Interviewer: The target is UPF0102 protein SAMN02745114_01579, from Bacillota.

Its sequence is: MNNKGRLAEMKAANYLREKGYCLIEHSYKSRFGEIDLIFEYKNFIVFVEVKARGENSIAEPREFVDEIKQKKIISTANLYMMQYKVKLQPRFDVIEVFLENNRIKSIKHLENAFSL

The starting nanobody, numbered sequentially along its chain, is: EVQLVESGGGVVQPGGSLRLSCAASGFTFSNYLMYWYRQAAGIERELIASISRQGSTFYVDSVKGRFTISRDNSENTMYLQMNSLRAEDTGLYYCARPGLRSIDPNGPRVYWGQGTLVTVSS

Here is the predicted structure of the unmutated complex.
């Protein structure tokens, strides 16, 4: 993971923590894939994909996480829930962090961006 | 009772080094992601580093390459090795652990230590 991606993950994590989310894991890796951030929020365990974007990006607020990537995230999340005996309802979110000159321009949080 | 006790702070000249420790008790240390925060005068606490249960580390840009977070699960202790210290590193350094409502629904969102003061001045 490069420095810009890790900066975006840090900013995303702080953004969600200020909204009452509790970070419980980052950079969780399995043989199926990787999940950037995992939070507990209310009755949910929330698996978050973080996307770093520059101002030159022409992307919809809900840019697709392609189907292959979604399947990898879901498989990895299932392993996490089995390993740690998680009983909370899973939720899959996307956070887009828009950067300008290595500063946060804006953050967009897409709740339930995809599902099982 | 969850307790987090920081130590190792002090006064150091620019370019110097310090090693902070966070002794943890009252919970299974190895089951939790752990944080280091710092707070300069007049500023909100900021997360500067974290270490996950699997050992994955994360640093903000201002400390990356100079600070190293680590943990020793057999000693229930987290560390922050701080090298190449600068005046802007001056502040109160806290270790922290997330509160998990699935384990303790009445607990705080974050468990904080008391902090250890680091002063970088000539």
């Amino acid at each position: 993971m490069n420095n810009k991606g890790r900066l975006a993950e840090m900013k995303a994590a702080n953004y969600l923590r200020e909204k009452g989310y509790c970070l419980i894991e980052h950079s969780y890796k399995s043989r199926f894939g990787e999940i950037d951030l995992i939070f507990e929020y209310k009755n949910f365990i929330v698996f978050v994909e973080v996307k770093a974007r520059g101002e030159n990006s022409i992307a919809e607020p809900r840019e697709f996480v392609d189907e292959i990537k979604q399947k990898k995230i879901i498989s990895t999340a299932n392993l996490y829930m089995m390993q740690y005996k998680v009983k909370l309802q899973p939720r899959f979110d996307v956070i887009e962090v828009f950067l300008e000159n290595n500063r946060i321009k804006s953050i967009k949080h897409l709740e339930n961006a995809f599902s099982l | 009772e969850v307790q987090l006790v920081e130590s190792g702070g002090g006064v150091v000249q620019p370019g110097g080094s310090l090693r902070l420790s966070c002794a943890a008790s009252g919970f299974t240390f190895s089951n939790y992601l752990m944080y280091w925060y710092r707070q300069a005068a007049g500023i909100e606490r900021e997360l500067i580093a974290s270490i996950s249960r699997q050992g994955s580390t994360f640093y903000v840009d201002s400390v990356k390459g100079r600070f190293t977070i680590s943990r020793d699960n057999s000693e229930n202790t987290m560390y922050l090795q701080m090298n190449s210290l600068r005046a802007e590193d001056t502040g109160l350094y806290y270790c922290a652990r997330p509160g998990l409502r699935s384990i303790d629904p009445n607990g705080p969102r974050v468990y904080w230590g008391q902090g250890t003061l680091v002063t970088v001045s000539s």

Designer: All structures and outcomes here are computed rather than measured, so every effect on binding is a prediction.

Interviewer: What happens in the first trial, with S56I in the binder's CDR2?

Designer: Predicted binding is about the same, so the starting design remains the incumbent. Serine only grazes target H26 and S27, whereas isoleucine rests against S27. Elsewhere, binder Y37 loses its hydrogen bond to target R17, which may offset the added packing.

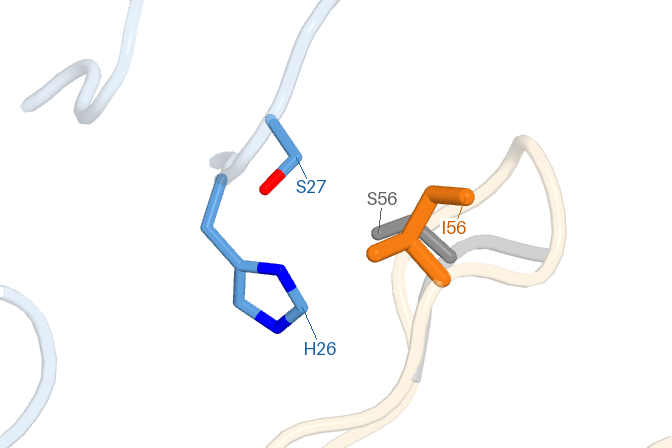
S56I near target H26 and S27, with the old side chain gray, the new one orange and target residues blue. In every panel, a dashed line is a polar contact in that particular model; only those that persist from model to model count as bonds in the text.

Interviewer: What about T57E in CDR2 together with R109A in CDR3?

Designer: The predicted effect is neutral, and neither is kept. Position 57 loses its backbone hydrogen bond to target R6, and the glutamate forms no salt bridge there. Alanine gives up the arginine's packing and hydrogen bond at target G20. These contacts seem dispensable, though the replacements could mask each other.

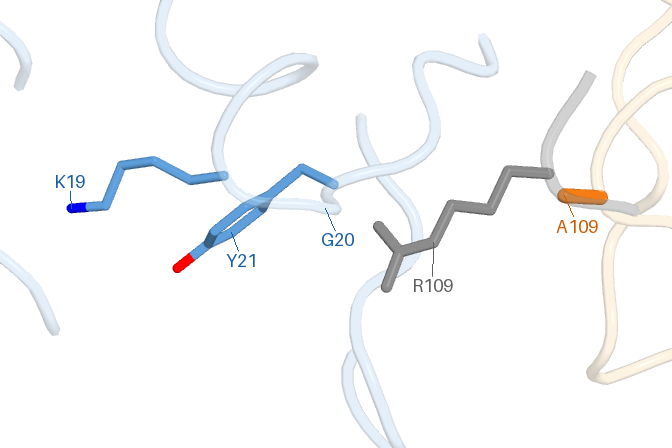
R109A beside target K19, G20 and Y21.

Interviewer: How does G99M in CDR3 fare?

Designer: Predicted affinity falls, and the incumbent stays. The glycine lightly brushes target C22 and E40, while the methionine variant cannot be placed with confidence. The loop may need glycine's small size or backbone freedom.

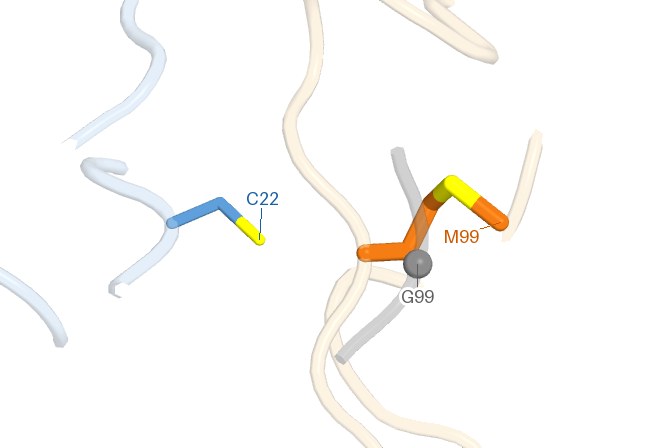
G99M laid onto the earlier design's pose, near target C22.

Interviewer: And N31R in CDR1 with F58M in CDR2?

Designer: Predicted binding is stronger, and this pair makes the new incumbent. Position 31 has no stable target contact before or after. Phenylalanine at 58 lies against target R6, M10 and H26; methionine keeps M10 and H26, leaves R6 and reaches E9 and L37. A flexible nonpolar chain may fit this patch better than a rigid ring, although the trial does not separate the replacements.

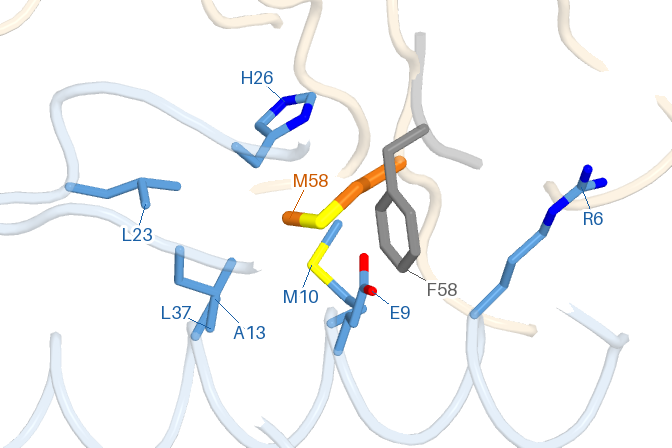
F58M among target R6, E9, M10, H26 and L37.

Interviewer: What does M58T do at that same position?

Designer: It brings a large predicted loss, so methionine stays. No reliable pose emerges to compare with methionine's packing on target E9, M10, H26 and L37. Threonine is probably too short and polar to cover that surface.

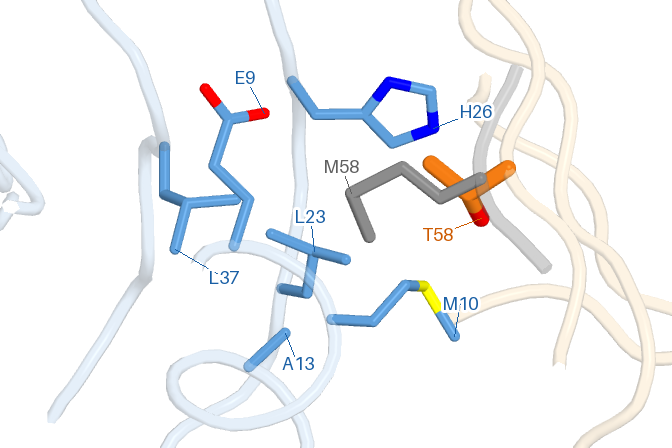
M58T with target E9, M10, H26 and L37.

Interviewer: How about R53H in CDR2 with P98H in CDR3?

Designer: That variant is far less likely to bind, by the model, and is dropped. In the incumbent, R53 forms a salt bridge and backbone hydrogen bond with target E25, hydrogen-bonds to Y80 and leans on Y80 and Y84. Binder P98 skims target C22 and L23. With both histidines the pose is uncertain, so neither can be singled out.

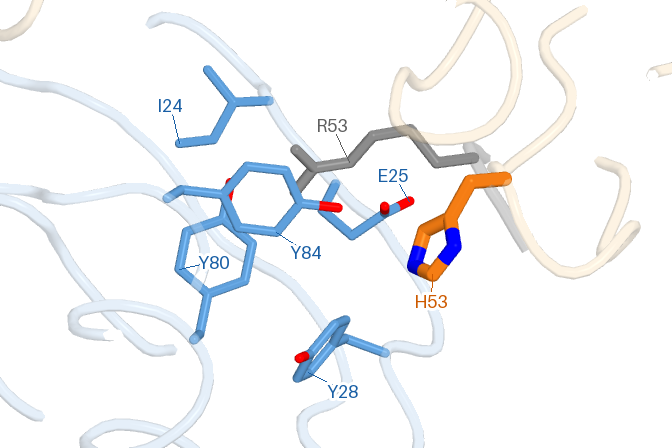
R53H near target E25, Y80 and Y84.

Interviewer: What happens with R53S alone?

Designer: Predicted affinity rises, and serine joins the incumbent. It keeps the backbone hydrogen bond to target E25 and trades the salt bridge for a hydrogen bond, giving up the tyrosine contacts. Meanwhile, binder R31 gains a backbone hydrogen bond to target Y84, and binder Q54 settles against target K29. Packing of binder M58 on target L37 and binder V60 on target M10 is lost. The smaller residue may let the neighboring loops seat better.

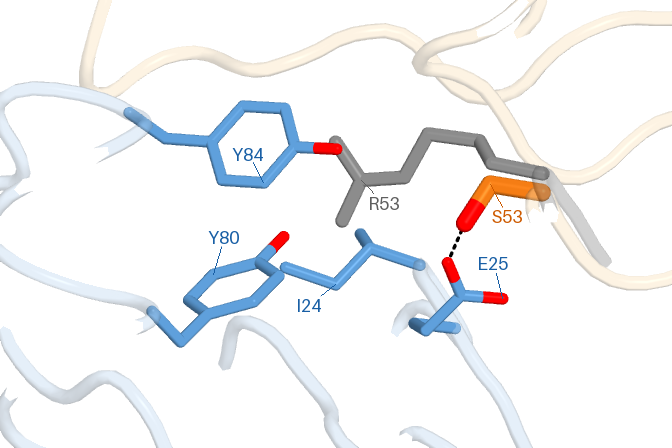
R53S with target I24, E25, Y80 and Y84.

Interviewer: And Q54W, next door in CDR2?

Designer: Predicted binding is much weaker, so it is not kept. Glutamine lies against target Y28 and K29 and hydrogen-bonds to the K29 backbone. Tryptophan retains only the K29 packing, suggesting that bulk cannot substitute for the amide's hydrogen bond and fit.

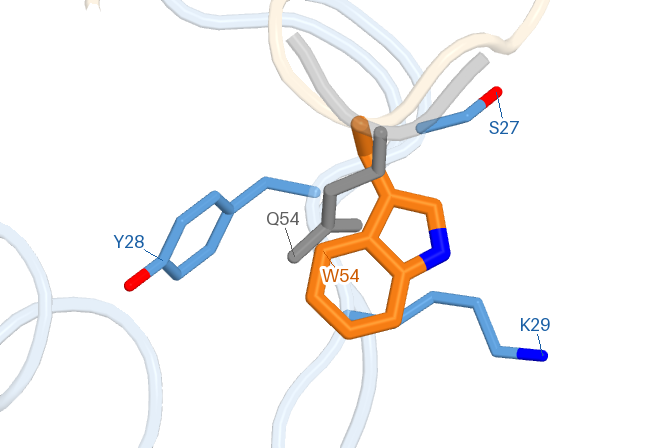
Q54W beside target S27, Y28 and K29.

Interviewer: What comes of R31W and L33Y, both in CDR1?

Designer: The predicted effect is strongly negative, and the incumbent holds. Tryptophan still touches target Y84 but lacks the backbone hydrogen bond. Tyrosine covers target L23 through H26, as leucine does, and adds a hydrogen bond to H26. Around that histidine, binder S56 gains a backbone hydrogen bond, but binder S50 loses its hydrogen bond and S52 its packing. The larger ring may disturb this arrangement, though either replacement could be responsible.

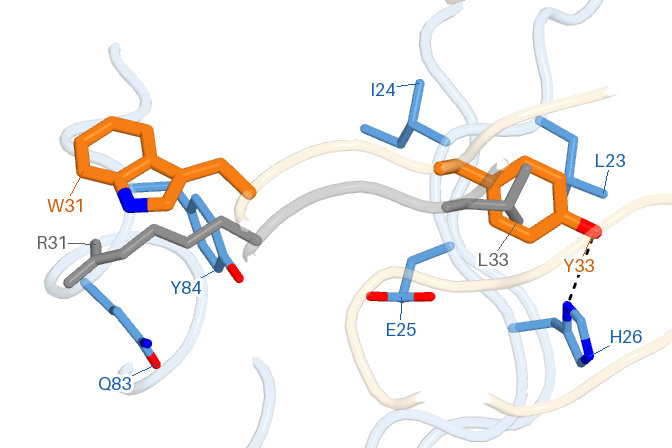
L33Y and R31W with target L23 through H26, Q83 and Y84.

Interviewer: Back in CDR2, how does Q54K do?

Designer: Predicted affinity falls sharply, and glutamine stays. Lysine keeps contact with target Y28 but loses K29. Like tryptophan, it misses the hydrogen bond to the K29 backbone, which supports the idea that this bond matters.

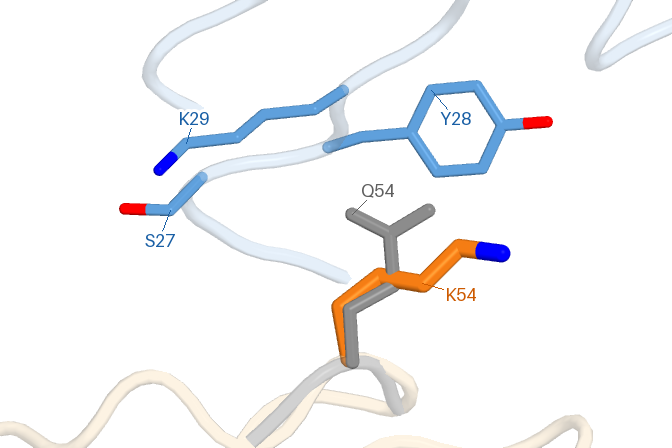
Q54K beside target S27, Y28 and K29.

Interviewer: What about L33I in CDR1?

Designer: Predicted affinity is essentially level, so leucine is retained. Both isomers sit against target L23, I24, E25 and H26. At this size and hydrophobicity, the branching seems to matter little.

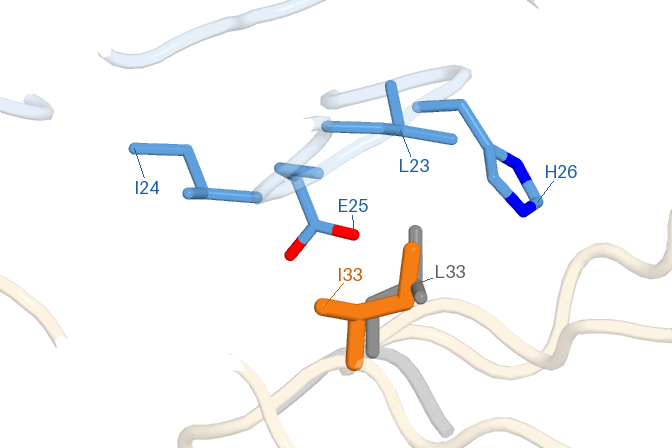
L33I against target L23, I24, E25 and H26.

Interviewer: And Y35K in CDR1 combined with S52Q in CDR2?

Designer: The pair gives a large predicted loss and is discarded. In the incumbent, Y35 hydrogen-bonds to the backbone of target L23, and S52 nestles against target H26. The variant has no dependable pose. Losing the tyrosine's bond or crowding the histidine could each contribute.

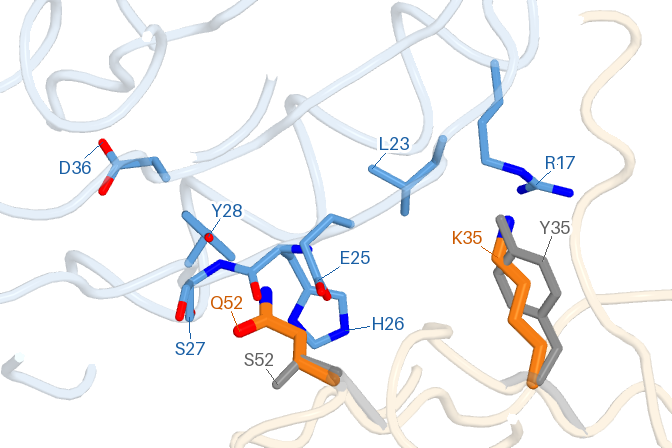
S52Q and Y35K laid onto the earlier design's pose, near target R17, L23, E25 and H26.

Interviewer: What does L100I do in CDR3?

Designer: Predicted binding hardly moves, and the incumbent is unchanged. Either side chain meets target I24, a natural nonpolar partner. Binder K64 gains a hydrogen bond to target N3, while binder R31 loses its backbone bond to target Y84.

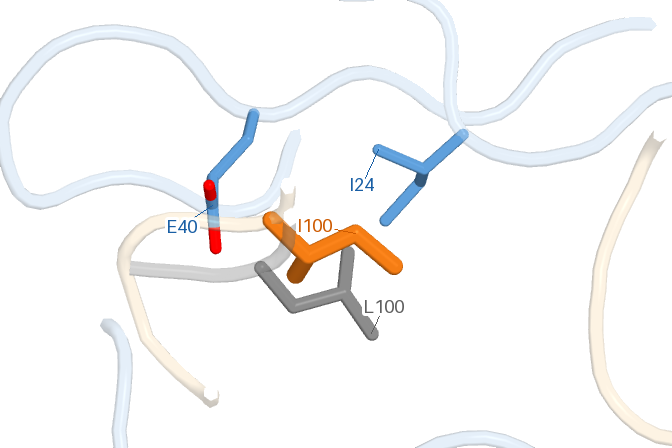
L100I near target I24 and E40.

Interviewer: How do L33H in CDR1 and S53R in CDR2 fare together?

Designer: By the model, the variant is much less likely to bind, and neither is kept. Leucine's packing along target L23 through H26 and serine's bonds to target E25 give way to an unresolved pose. An earlier incumbent holds a defined pose with R53, so I suspect mainly the polar histidine ring at 33.

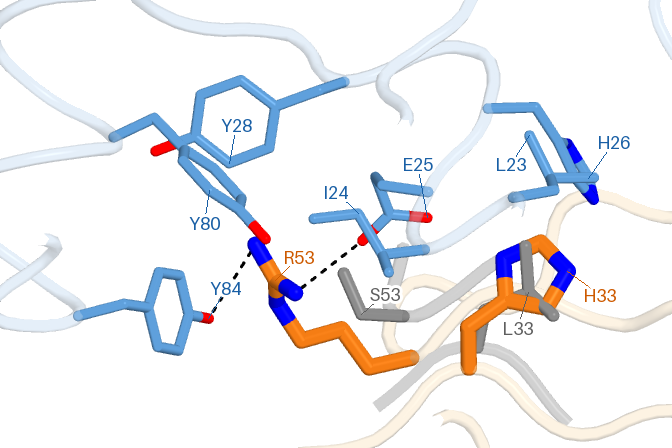
L33H and S53R with target L23 through H26, Y80 and Y84.

Interviewer: What about R101P in CDR3?

Designer: There is no clear predicted gain or loss, so arginine remains. Proline, which has no backbone NH, exchanges a backbone hydrogen bond to target E40 for packing on C22. Binder S56 gains a hydrogen bond to target K29, while binder R31 loses its backbone bond to target Y84, and binder L47 and Q54 lose packing on target R17 and K29, respectively. The contacts do not explain why this evens out.

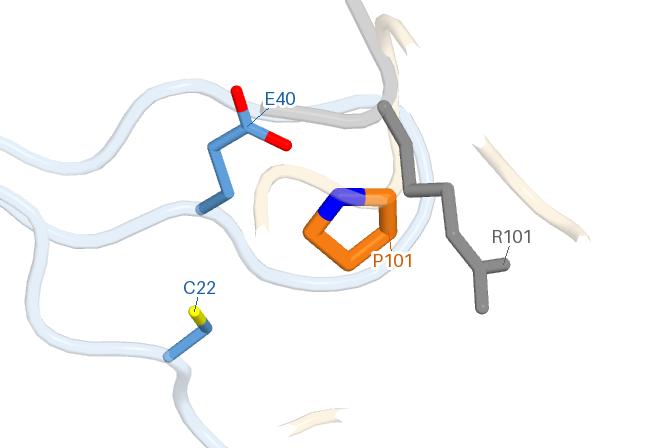
R101P near target C22 and E40.

Interviewer: And S52Y in CDR2?

Designer: Predicted binding is far weaker, so serine stays. Serine fits against target H26, whereas the tyrosine variant finds no convincing placement. Limited room is a plausible reason, and it also fits the earlier pair containing S52Q.

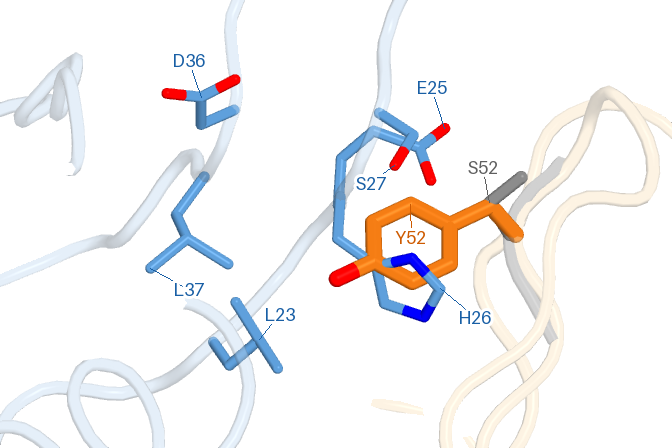
S52Y laid onto the earlier design's pose, near target E25, H26 and S27.

Interviewer: What happens with S52K and S53H in that loop?

Designer: Predicted affinity falls steeply, and both serines are retained. They normally contact target H26 and E25, but this variant's pose is too uncertain to read. Crowding is again plausible, without telling us how much each replacement contributes.

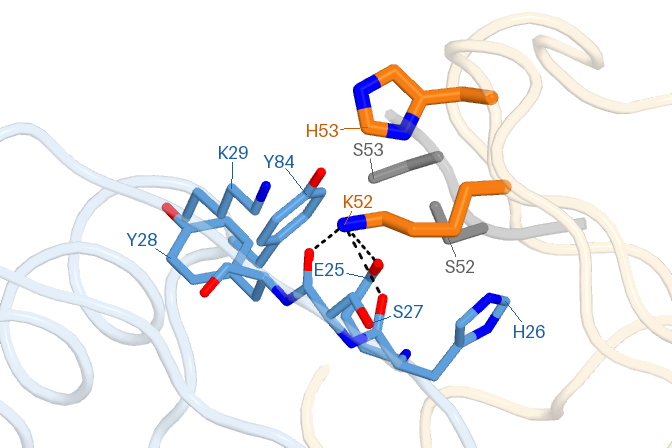
S52K and S53H with target E25 through K29 and Y84.

Interviewer: How does T57N in CDR2 do?

Designer: The predicted effect is negligible, and threonine stays. It only brushes target H26, while asparagine brings a backbone hydrogen bond to target R6. That bond disappears in the T57E pair with similarly little consequence, so it appears to count for little.

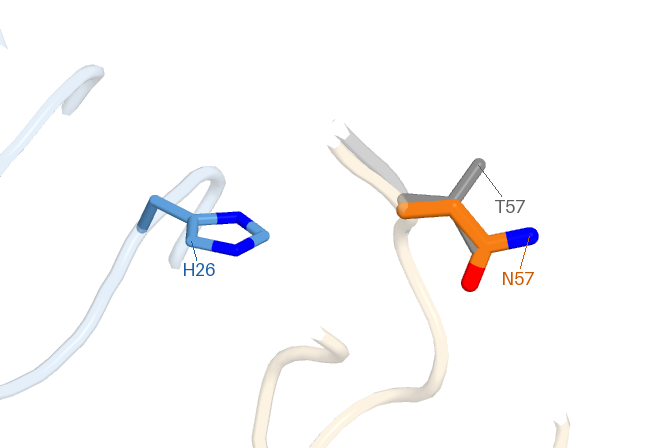
T57N near target H26.

Interviewer: And S50T, also in CDR2?

Designer: This is a predicted gain, and it becomes the incumbent. Threonine preserves serine's hydrogen bond to target H26 while adding a methyl group. Binder M58 regains packing on target L37, and binder V60 on target M10. The methyl may steady the local fit, though that is an inference.

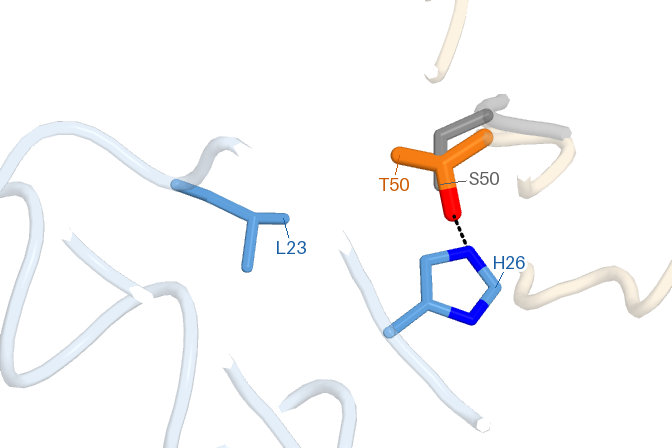
S50T beside target L23 and H26.

Interviewer: Which design is best overall?

Designer: The one carrying N31R, S50T, R53S and F58M. Its predicted binding is much stronger than the starting design's, and its interface is modeled with confidence.

Its sequence is: EVQLVESGGGVVQPGGSLRLSCAASGFTFSRYLMYWYRQAAGIERELIATISSQGSTMYVDSVKGRFTISRDNSENTMYLQMNSLRAEDTGLYYCARPGLRSIDPNGPRVYWGQGTLVTVSS

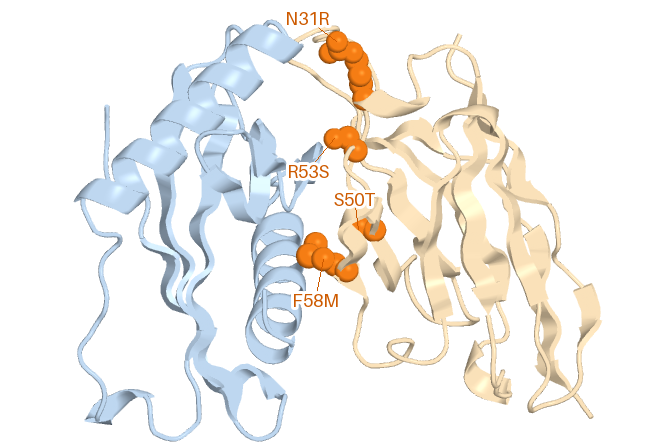
The final complex, with the target pale blue, the binder pale orange and side chains that differ from the start as orange spheres.

Interviewer: What does this target want from a binder?

Designer: The predictions favor a close fit along target L23 through K29. Around target H26, that means a medium aliphatic residue at binder 33, either leucine or isoleucine, with threonine at 50 and a small serine at 52. Serine at binder 53 serves target E25 better than arginine despite the lost salt bridge, and glutamine at 54 reaches the target K29 backbone. At binder 58, they favor a long, flexible nonpolar chain over target M10 and L37, though methionine's advantage over phenylalanine is seen only alongside N31R.

Supporting contacts run from binder R31 to target Y84, binder Y35 to target L23, binder D61 to target K11, and CDR3 to target I24 and E40. Binder positions 56, 57, 100, 101 and 109 tolerate the replacements tried, without predicted benefit.

The predictions disfavor bulk at binder 52, methionine at 99, threonine at 58, and tryptophan or lysine at 54. Rings at 33 and histidine at 53 also look unfavorable, though only paired replacements test them. Overall, they favor compact hydrogen-bonding side chains at the center, with well-fitted nonpolar packing beside them.